User: How does an antibody grip a surface where hydrophobic side chains lie beside an exposed, acidic strand edge? My target is the OCT domain of the GTPase Obg from Clostridium kluyveri.

Target: KFIPEEKRFTYEIEKQGNVYVVKGSFVDRLLASINVNDANELRYFHKVLQNKGVMKQLIDMGIKDGDVVRLNDFEFDYIL

Starting Fv: VH: EVTLKESGPALVKPTQTLTLTCTFSGFILLYPESGIGWIRQPPGKALEWLANINIEDEKNYNPSLKNRLTISKDTSKNQVVLTMTNMDPVDTATYYCARVARHYIAVWGQGTMVTVSS VL: DIQMTQSPSSLSASVGDRVTITCLASEDISKYLAWYQQKPGKAPKLLIYAADRLWSGVPSRFSGSGSGTDYTLTISSLQPEDFATYYCQQKGGGTITFGGGTKVEIK

The predicted pose of the binder on its target:
Amino acid sequence: KFIPEEKRFTYEIEKQGNVYVVKGSFVDRLLASINVNDANELRYFHKVLQNKGVMKQLIDMGIKDGDVVRLNDFEFDYIL
Amino acid sequence: EVTLKESGPALVKPTQTLTLTCTFSGFILLYPESGIGWIRQPPGKALEWLANINIEDEKNYNPSLKNRLTISKDTSKNQVVLTMTNMDPVDTATYYCARVARHYIAVWGQGTMVTVSS
Amino acid sequence: DIQMTQSPSSLSASVGDRVTITCLASEDISKYLAWYQQKPGKAPKLLIYAADRLWSGVPSRFSGSGSGTDYTLTISSLQPEDFATYYCQQKGGGTITFGGGTKVEIK
Repeated sequence: KFIPEEKRFTYEIEKQGNVYVVKGSFVDRLLASINVNDANELRYFHKVLQNKGVMKQLIDMGIKDGDVVRLNDFEFDYIL
Repeated sequence: EVTLKESGPALVKPTQTLTLTCTFSGFILLYPESGIGWIRQPPGKALEWLANINIEDEKNYNPSLKNRLTISKDTSKNQVVLTMTNMDPVDTATYYCARVARHYIAVWGQGTMVTVSS
Repeated sequence: DIQMTQSPSSLSASVGDRVTITCLASEDISKYLAWYQQKPGKAPKLLIYAADRLWSGVPSRFSGSGSGTDYTLTISSLQPEDFATYYCQQKGGGTITFGGGTKVEIK
């Protein structure tokens, strides 16, 4: 099955109840590049997720305030 | 896997200061509206919130206990510390560490029982 | 400070019964209400958030409803594993308040 090369550089999001699991090498690389305990680096992380369309896709999938987003070994609660 | 584990003394004498440490993993404190908090429950009684702290070091305390409580964090160790001064036998309770989301408490630790007795 | 009045304080019911627990807030909390189940010797577990949204892994026999100041937890068909104490909770303005709890006993 053919998949355009541009779509191979994407993440996948799977809804499991109120948990949205985001998978992909992009997410892995981003998390490895930041200190998850540093507020400034977390703001950068959040901005990258927004700029790469992760937040929009979560909204399109029906995520609500208070639902959970899981990325590898970490999770956070979604806030509008 | 999200985990929170409380540690501290099982027995404290009246007037002493209680220090509890919460060691956590498996979640990131992305938004200031969420954080780590402490809740206690005396045996056979209702739950009582004590304090919470967020990634930006903003703190909220139960107003009825505010003068006795201090919450702090050491993010390099994934730890949150609660101190409670002037302990009294009525403070005997199970103390829980928890992940506090914007409007609910997402995950609770298993709790640690603290007995205040001479 | 927002006060949460939970009723009844205890109830006894048979397997299969419909159980309803209520929680009254002293002011409008805009559906920012959560429900917890606690079994003896264990930490509470989240059942419902945002008044009516079911937490992942919670059986569908649990449901929540309400708005403004009046909120309800319903167990549509009580099961033996549902005996526990249930708490409502609100979080607003940085403070957290719990209801007094409802102990559900199975006959």

Reply: The heavy chain (HC) pairs its backbone with target Glu75 and sets Ile28, Leu30 and Tyr31 against the neighboring hydrophobic surface. The light chain (LC) lies near target Asn18 and Asp67. Numbering is sequential along each chain, and binder residues carry HC or LC from here on. However plausible, these structures and binding effects are computed, not measured.

User: Tell me whether HC Tyr104 to Phe with LC Trp55 to Glu affects binding.

Reply: It seems to: predicted binding weakens. HC Phe104 still rests on target Gly66 but has no hydroxyl to bond with its backbone. LC Glu55 trades packing against target Asn18 and Val68 for a hydrogen bond to Asn18. Either loss could matter. The starting design remains the parent, the best so far.

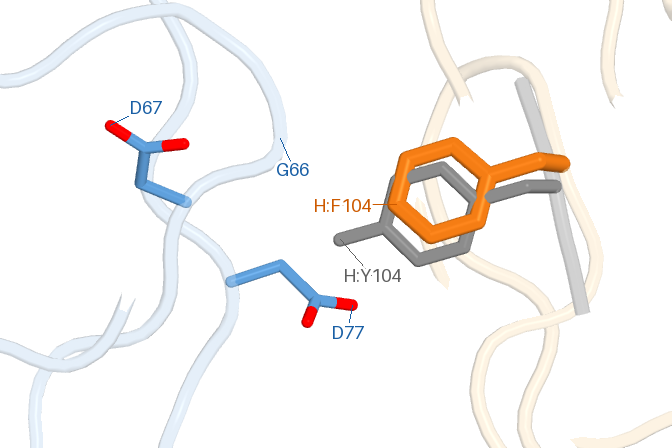
HC Tyr104 to Phe, with the old side chain gray, the new one orange, and target Gly66, Asp67 and Asp77 blue. Each close-up shows one of several predicted models, with close polar atoms joined by dashes; some don't hold up in repeat predictions, and the text doesn't count them.

User: Should HC Ala106 to Arg bind worse than the parent?

Reply: No, it is predicted to bind about the same, so it is not kept. The alanine has no steady contact, while the arginine reaches target Val68 and forms salt bridges with Glu75 and Asp77. Packing lost elsewhere, including HC Ala101 against target Asp77, may offset that gain.

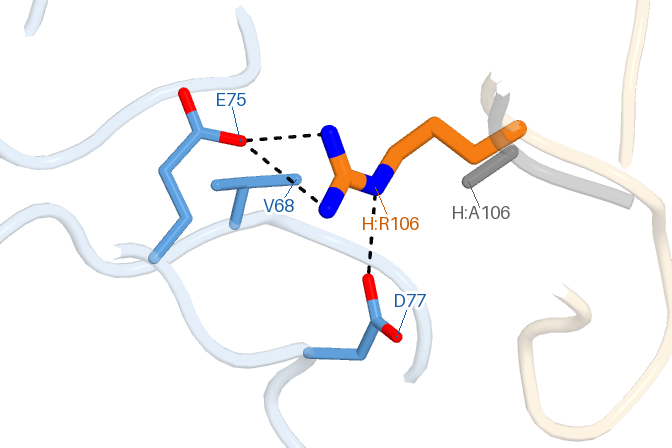
HC Ala106 to Arg beside target Val68, Glu75 and Asp77.

User: How would you describe the impact of HC Tyr31 to His with HC Tyr104 to His?

Reply: Positive, by prediction, and this design becomes the parent. HC His31 keeps target Ile79 but loses His46 and Phe76, while HC His104 touches Gly66 without the former hydrogen bond. Those losses hardly explain an improvement, although HC Leu30, HC Arg99 and HC Arg102 gain contacts with target Phe45, Glu75 and Leu80, respectively.

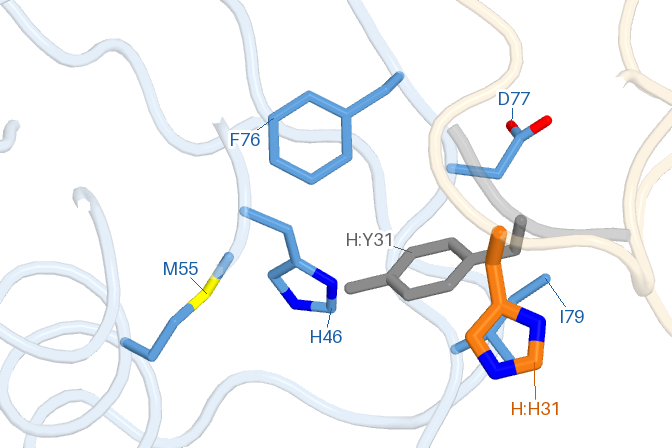
HC Tyr31 to His near target His46, Phe76 and Ile79.

User: My colleague thinks HC His104 to Phe with HC Ala106 to Arg binds more poorly than the parent. Is that true?

Reply: Yes, modelled binding is far weaker, and the parent stays. HC Phe104 still meets target Gly66. HC Arg106 pairs with target Glu75 but also approaches the positive Arg70, and HC Arg99 loses its packing on Glu75. Repulsion or competition between arginines may contribute, though neither mutation is isolated.

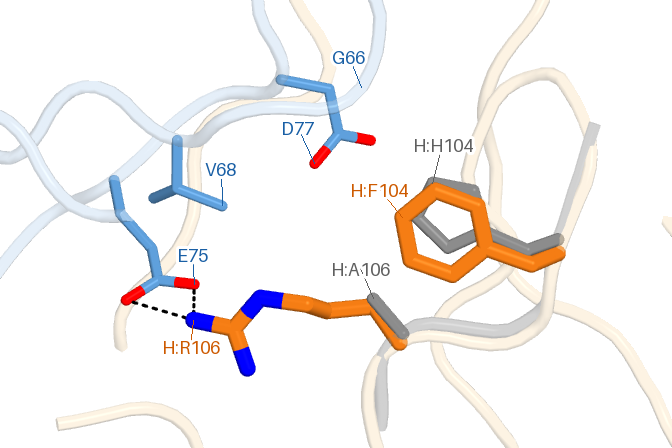
HC Ala106 to Arg and HC His104 to Phe with target Gly66, Val68, Glu75 and Asp77.

User: Does returning HC His31 to Tyr affect binding?

Reply: It seems to: computed binding improves, giving a new parent. Where histidine touches only target Ile79, tyrosine adds His46, Phe76 and Tyr78 and hydrogen-bonds to His46. Its longer reach apparently suits this patch. The design now differs from the start only by HC His104, which points to that mutation as the source of the earlier gain.

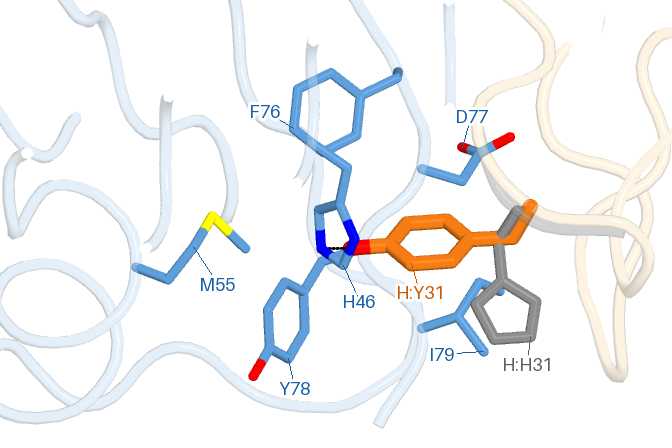
HC His31 to Tyr among target His46, Phe76, Tyr78 and Ile79.

User: Should a design with HC Gly26 to Val, HC Ala101 to His and LC Ser56 to Thr bind worse?

Reply: Yes, it is expected to be far worse, and it is dropped. The pose shifts, and HC Val26 loses glycine's backbone hydrogen bond to target Glu75. HC His101 bonds to target Asp77, and LC Thr56 leaves Asn18 for Asp65 and Asp67. A branched residue may distort the strand pairing, but any of the three could be responsible.

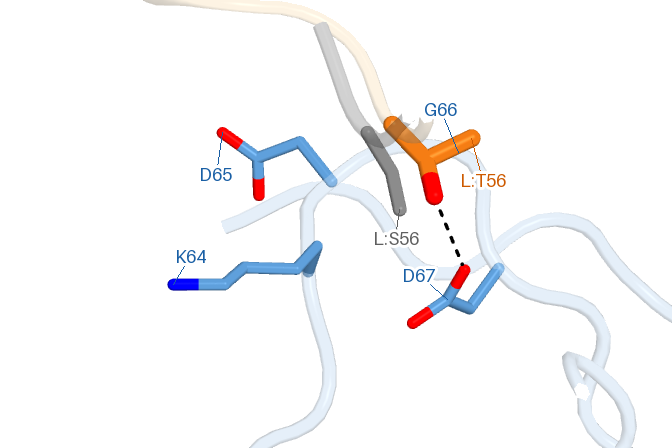
LC Ser56 to Thr near target Asp65, Gly66 and Asp67, with the old binder laid onto the new pose.

User: What is the impact of HC Tyr31 to Trp with HC Arg99 to Tyr?

Reply: Strongly negative in the prediction, so the parent stands. The model cannot place this design reliably, leaving its contacts unknown. In the parent, HC Arg99 forms salt bridges with target Glu75 and Asp77, which neutral tyrosine cannot do. Tryptophan may also be too bulky beside target His46.

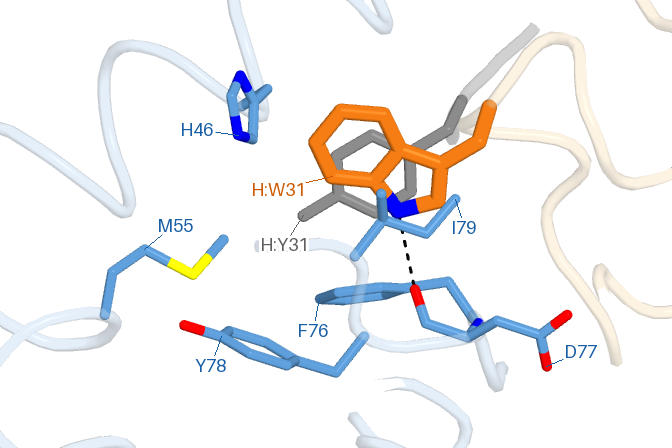
HC Tyr31 to Trp with target His46, Phe76, Tyr78 and Ile79.

User: Does HC Phe27 to Lys with HC Ala106 to Asn bind more poorly, as my colleague suspects?

Reply: Yes, it is predicted to bind much more poorly, and neither mutation is kept. In the parent, HC Phe27 lies against target Glu75, while HC Ala106 only grazes Asp77. The new pose is too uncertain for contacts to explain the result.

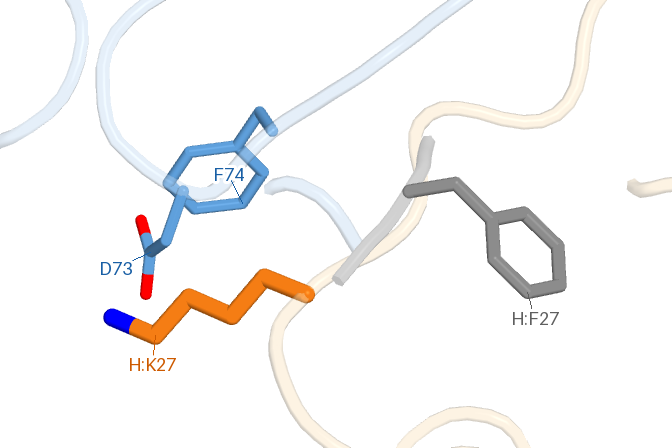
HC Phe27 to Lys near target Asp73 and Phe74, with the old binder overlaid on the new pose.

User: Tell me whether HC Leu30 to Val with LC Arg53 to Trp changes binding.

Reply: It seems to: predicted binding falls sharply, so the parent stays. The shorter HC Val30 keeps target Phe45, His46 and Phe76 but no longer reaches Leu42, and HC Ile28 loses packing too. LC Trp53 stays against target Lys64 but gives up a hydrogen bond to the Asp65 backbone. Looser packing and the lost positive charge are both plausible causes.

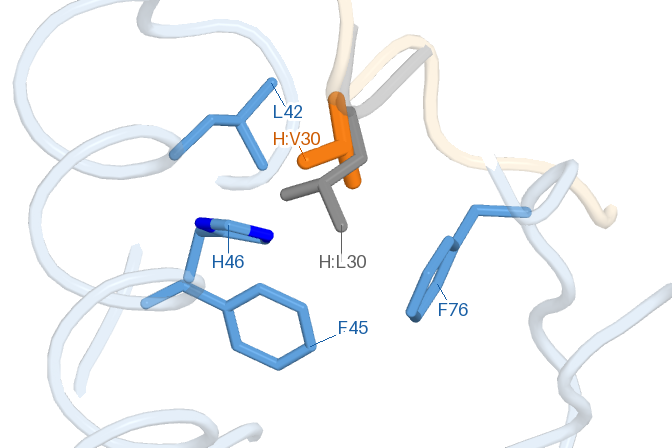
HC Leu30 to Val among target Leu42, Phe45, His46 and Phe76.

User: We are deciding what to keep. Should LC Trp55 to Gln bind worse than the parent?

Reply: Yes, its modelled binding is weaker, so it is set aside. Glutamine hydrogen-bonds to target Asn18 but loses the ring's packing on Asn18 and Val68, and LC Ser56 loses its own bond to Asn18. The new polar contact apparently does not repay those losses.

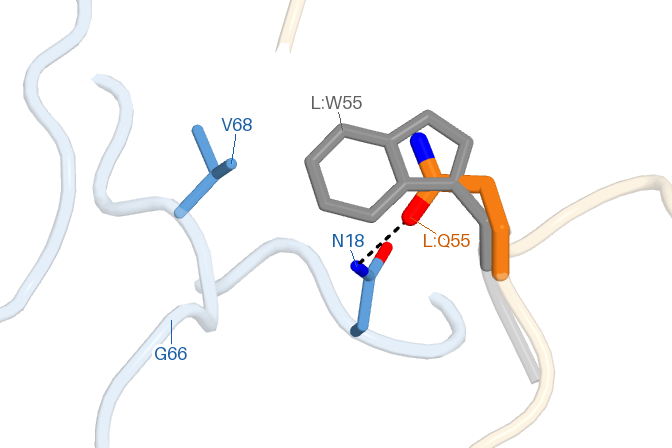
LC Trp55 to Gln beside target Asn18, Gly66 and Val68.

User: How would you describe the effect of HC Glu56 to Lys with HC His104 to Tyr?

Reply: Strongly negative, as computed, and the parent is unchanged. HC Lys56 loses the salt bridge to target Arg43 and finds no stable partner, possibly because like charges repel. HC Tyr104 regains its bond to the target Gly66 backbone, but the earlier comparison already favors histidine there, so both mutations may hurt.

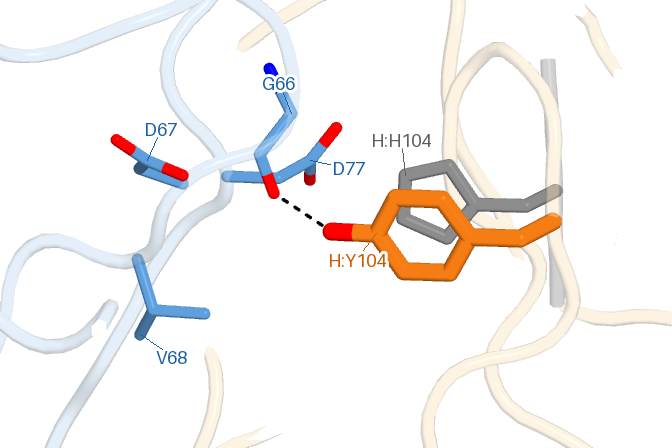
HC His104 to Tyr near target Gly66, Asp67, Val68 and Asp77.

User: My colleague expects HC Glu56 to Leu with LC Trp55 to Gln to bind more poorly. Do you agree?

Reply: Yes, though the predicted loss is slight, and the parent stays. HC Leu56 merely brushes target Ala39 and Arg43, and LC Gln55 again swaps packing for a bond to Asn18. Since the glutamine alone is plainly worse, losing the salt bridge to target Arg43 seems to cost little when the replacement is neutral.

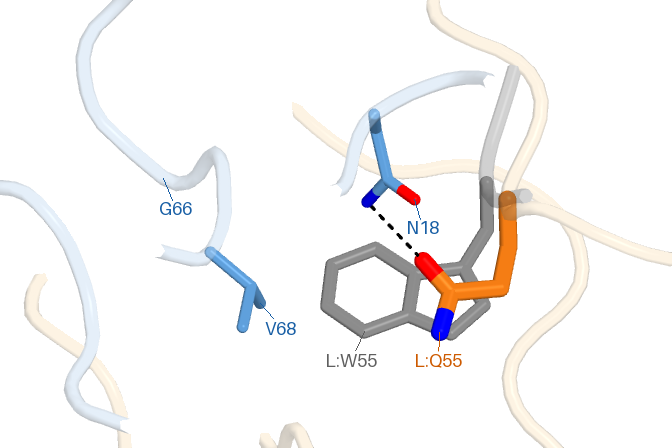
LC Trp55 to Gln with target Asn18, Gly66 and Val68.

User: Does combining HC His104 to Phe, HC Ala106 to Arg and LC Trp55 to Glu affect binding?

Reply: It seems to: predicted binding improves slightly, and all three carry forward. HC Phe104 stays on target Gly66, while LC Glu55 bonds to Asn18 and releases Val68. Where alanine only grazes target Asp77, HC Arg106 forms a salt bridge, also covering Val68 and bonding to the Gly66 backbone. Replacing the bulky tryptophan with an acid may give arginine room and a better charge environment.

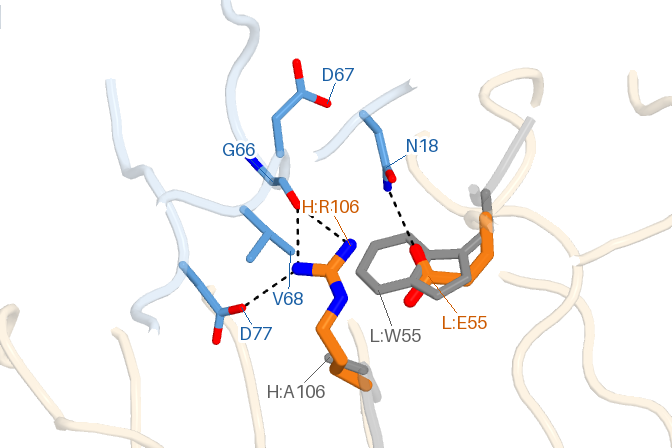
HC Ala106 to Arg and LC Trp55 to Glu near target Asn18, Gly66, Val68 and Asp77.

User: Should HC His103 to Asn bind worse than this parent?

Reply: No, it is expected to bind about the same, and the histidine stays. Both side chains only skim target Asp65, which suggests that neither contributes much.

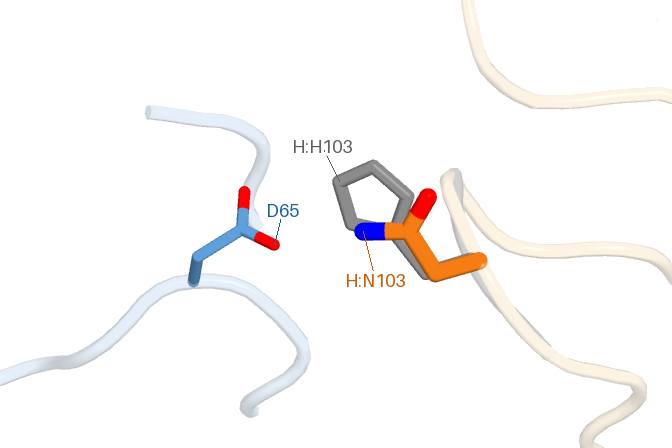
HC His103 to Asn beside target Asp65.

User: What impact does HC Ile28 to Gln with HC Tyr31 to Ser have?

Reply: A large negative one in the model, so neither is kept. HC Gln28 preserves the backbone pairing with target Glu75 and bonds to the Val36 backbone, but leaves Phe76. HC Ser31 retains only target Ile79, and HC Leu30 loses Phe45 and His46. The two polar replacements probably cover this hydrophobic surface poorly.

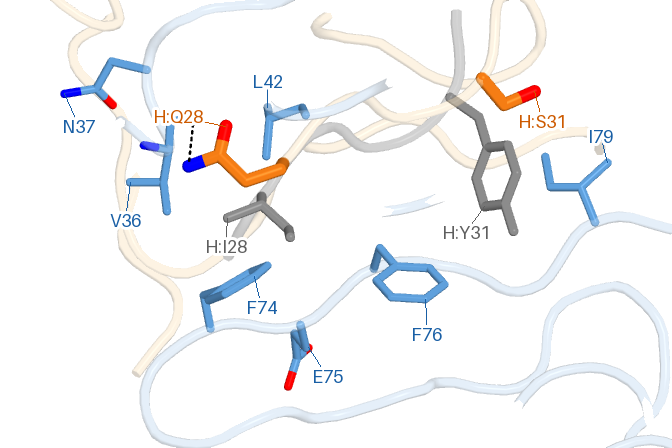
HC Ile28 to Gln and HC Tyr31 to Ser with target Val36, Phe74, Glu75, Phe76 and Ile79.

User: Is it true, as my colleague thinks, that HC Phe27 to Lys with HC Glu33 to Phe binds more poorly?

Reply: Yes, computed binding is far weaker, and the parent stands. HC Phe33 touches target Ile79 as the glutamate does, but HC Lys27 forms new backbone bonds with Asp73 and Glu75. HC Gly26 loses its bond to target Glu75, and HC Ile28 leaves Val36 and Phe74. The loop seems to slip into a less favorable alignment along the strand.

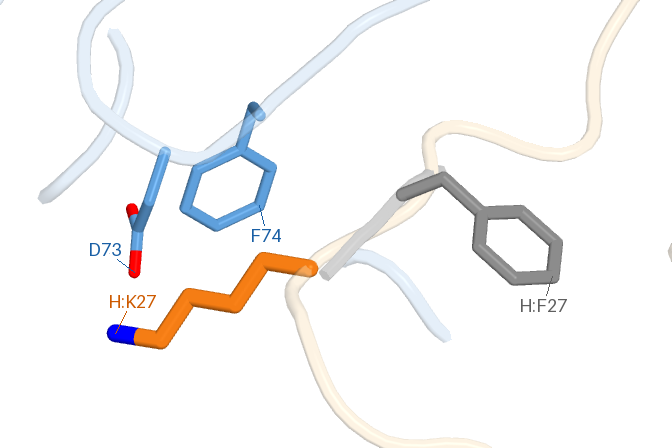
HC Phe27 to Lys beside target Asp73 and Phe74, with the old binder laid onto the new pose.

User: Which design is best overall?

Reply: The one carrying HC Tyr104 to Phe, HC Ala106 to Arg and LC Trp55 to Glu, which is predicted to bind far better than the start. The arginine alone changes little and the other two together do worse, so the benefit appears to depend on the combination.

Final Fv: VH: EVTLKESGPALVKPTQTLTLTCTFSGFILLYPESGIGWIRQPPGKALEWLANINIEDEKNYNPSLKNRLTISKDTSKNQVVLTMTNMDPVDTATYYCARVARHFIRVWGQGTMVTVSS VL: DIQMTQSPSSLSASVGDRVTITCLASEDISKYLAWYQQKPGKAPKLLIYAADRLESGVPSRFSGSGSGTDYTLTISSLQPEDFATYYCQQKGGGTITFGGGTKVEIK

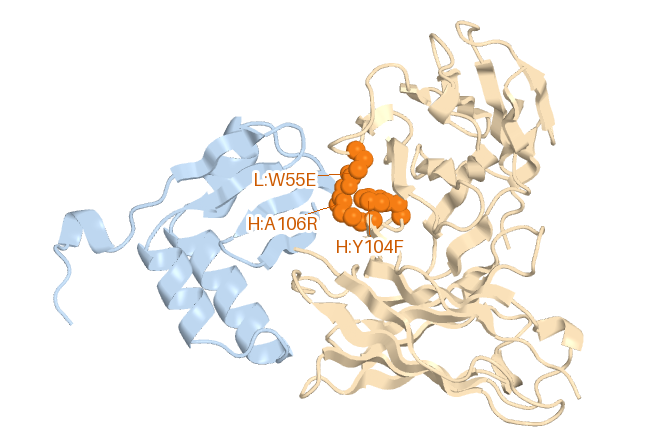
The final complex, with the target pale blue, the binder pale orange, and side chains that differ from the start as orange spheres.

User: What does this target want from a binder?

Reply: The predictions favor backbone pairing from HC Gly26 and HC Ile28 to target Glu75, with HC Phe27 between them and hydrophobic cover from HC Ile28, HC Leu30 and HC Tyr31. The evidence is cleanest for that tyrosine, which outperforms histidine.

At target Asp65, Glu75 and Asp77, the favored design places HC Arg99, HC Arg102 and HC Arg106, the last paying off alongside HC Phe104 and LC Glu55. Without that combination, the predictions prefer histidine to tyrosine at HC position 104 and tryptophan to glutamine at LC position 55.

They disfavor designs that shrink the hydrophobic anchors, disturb the strand pairing, remove HC Arg99 or set lysine opposite target Arg43, although each of these warnings comes from combined mutations. An added hydrogen bond or salt bridge does not reliably improve predicted binding when packing is lost in exchange.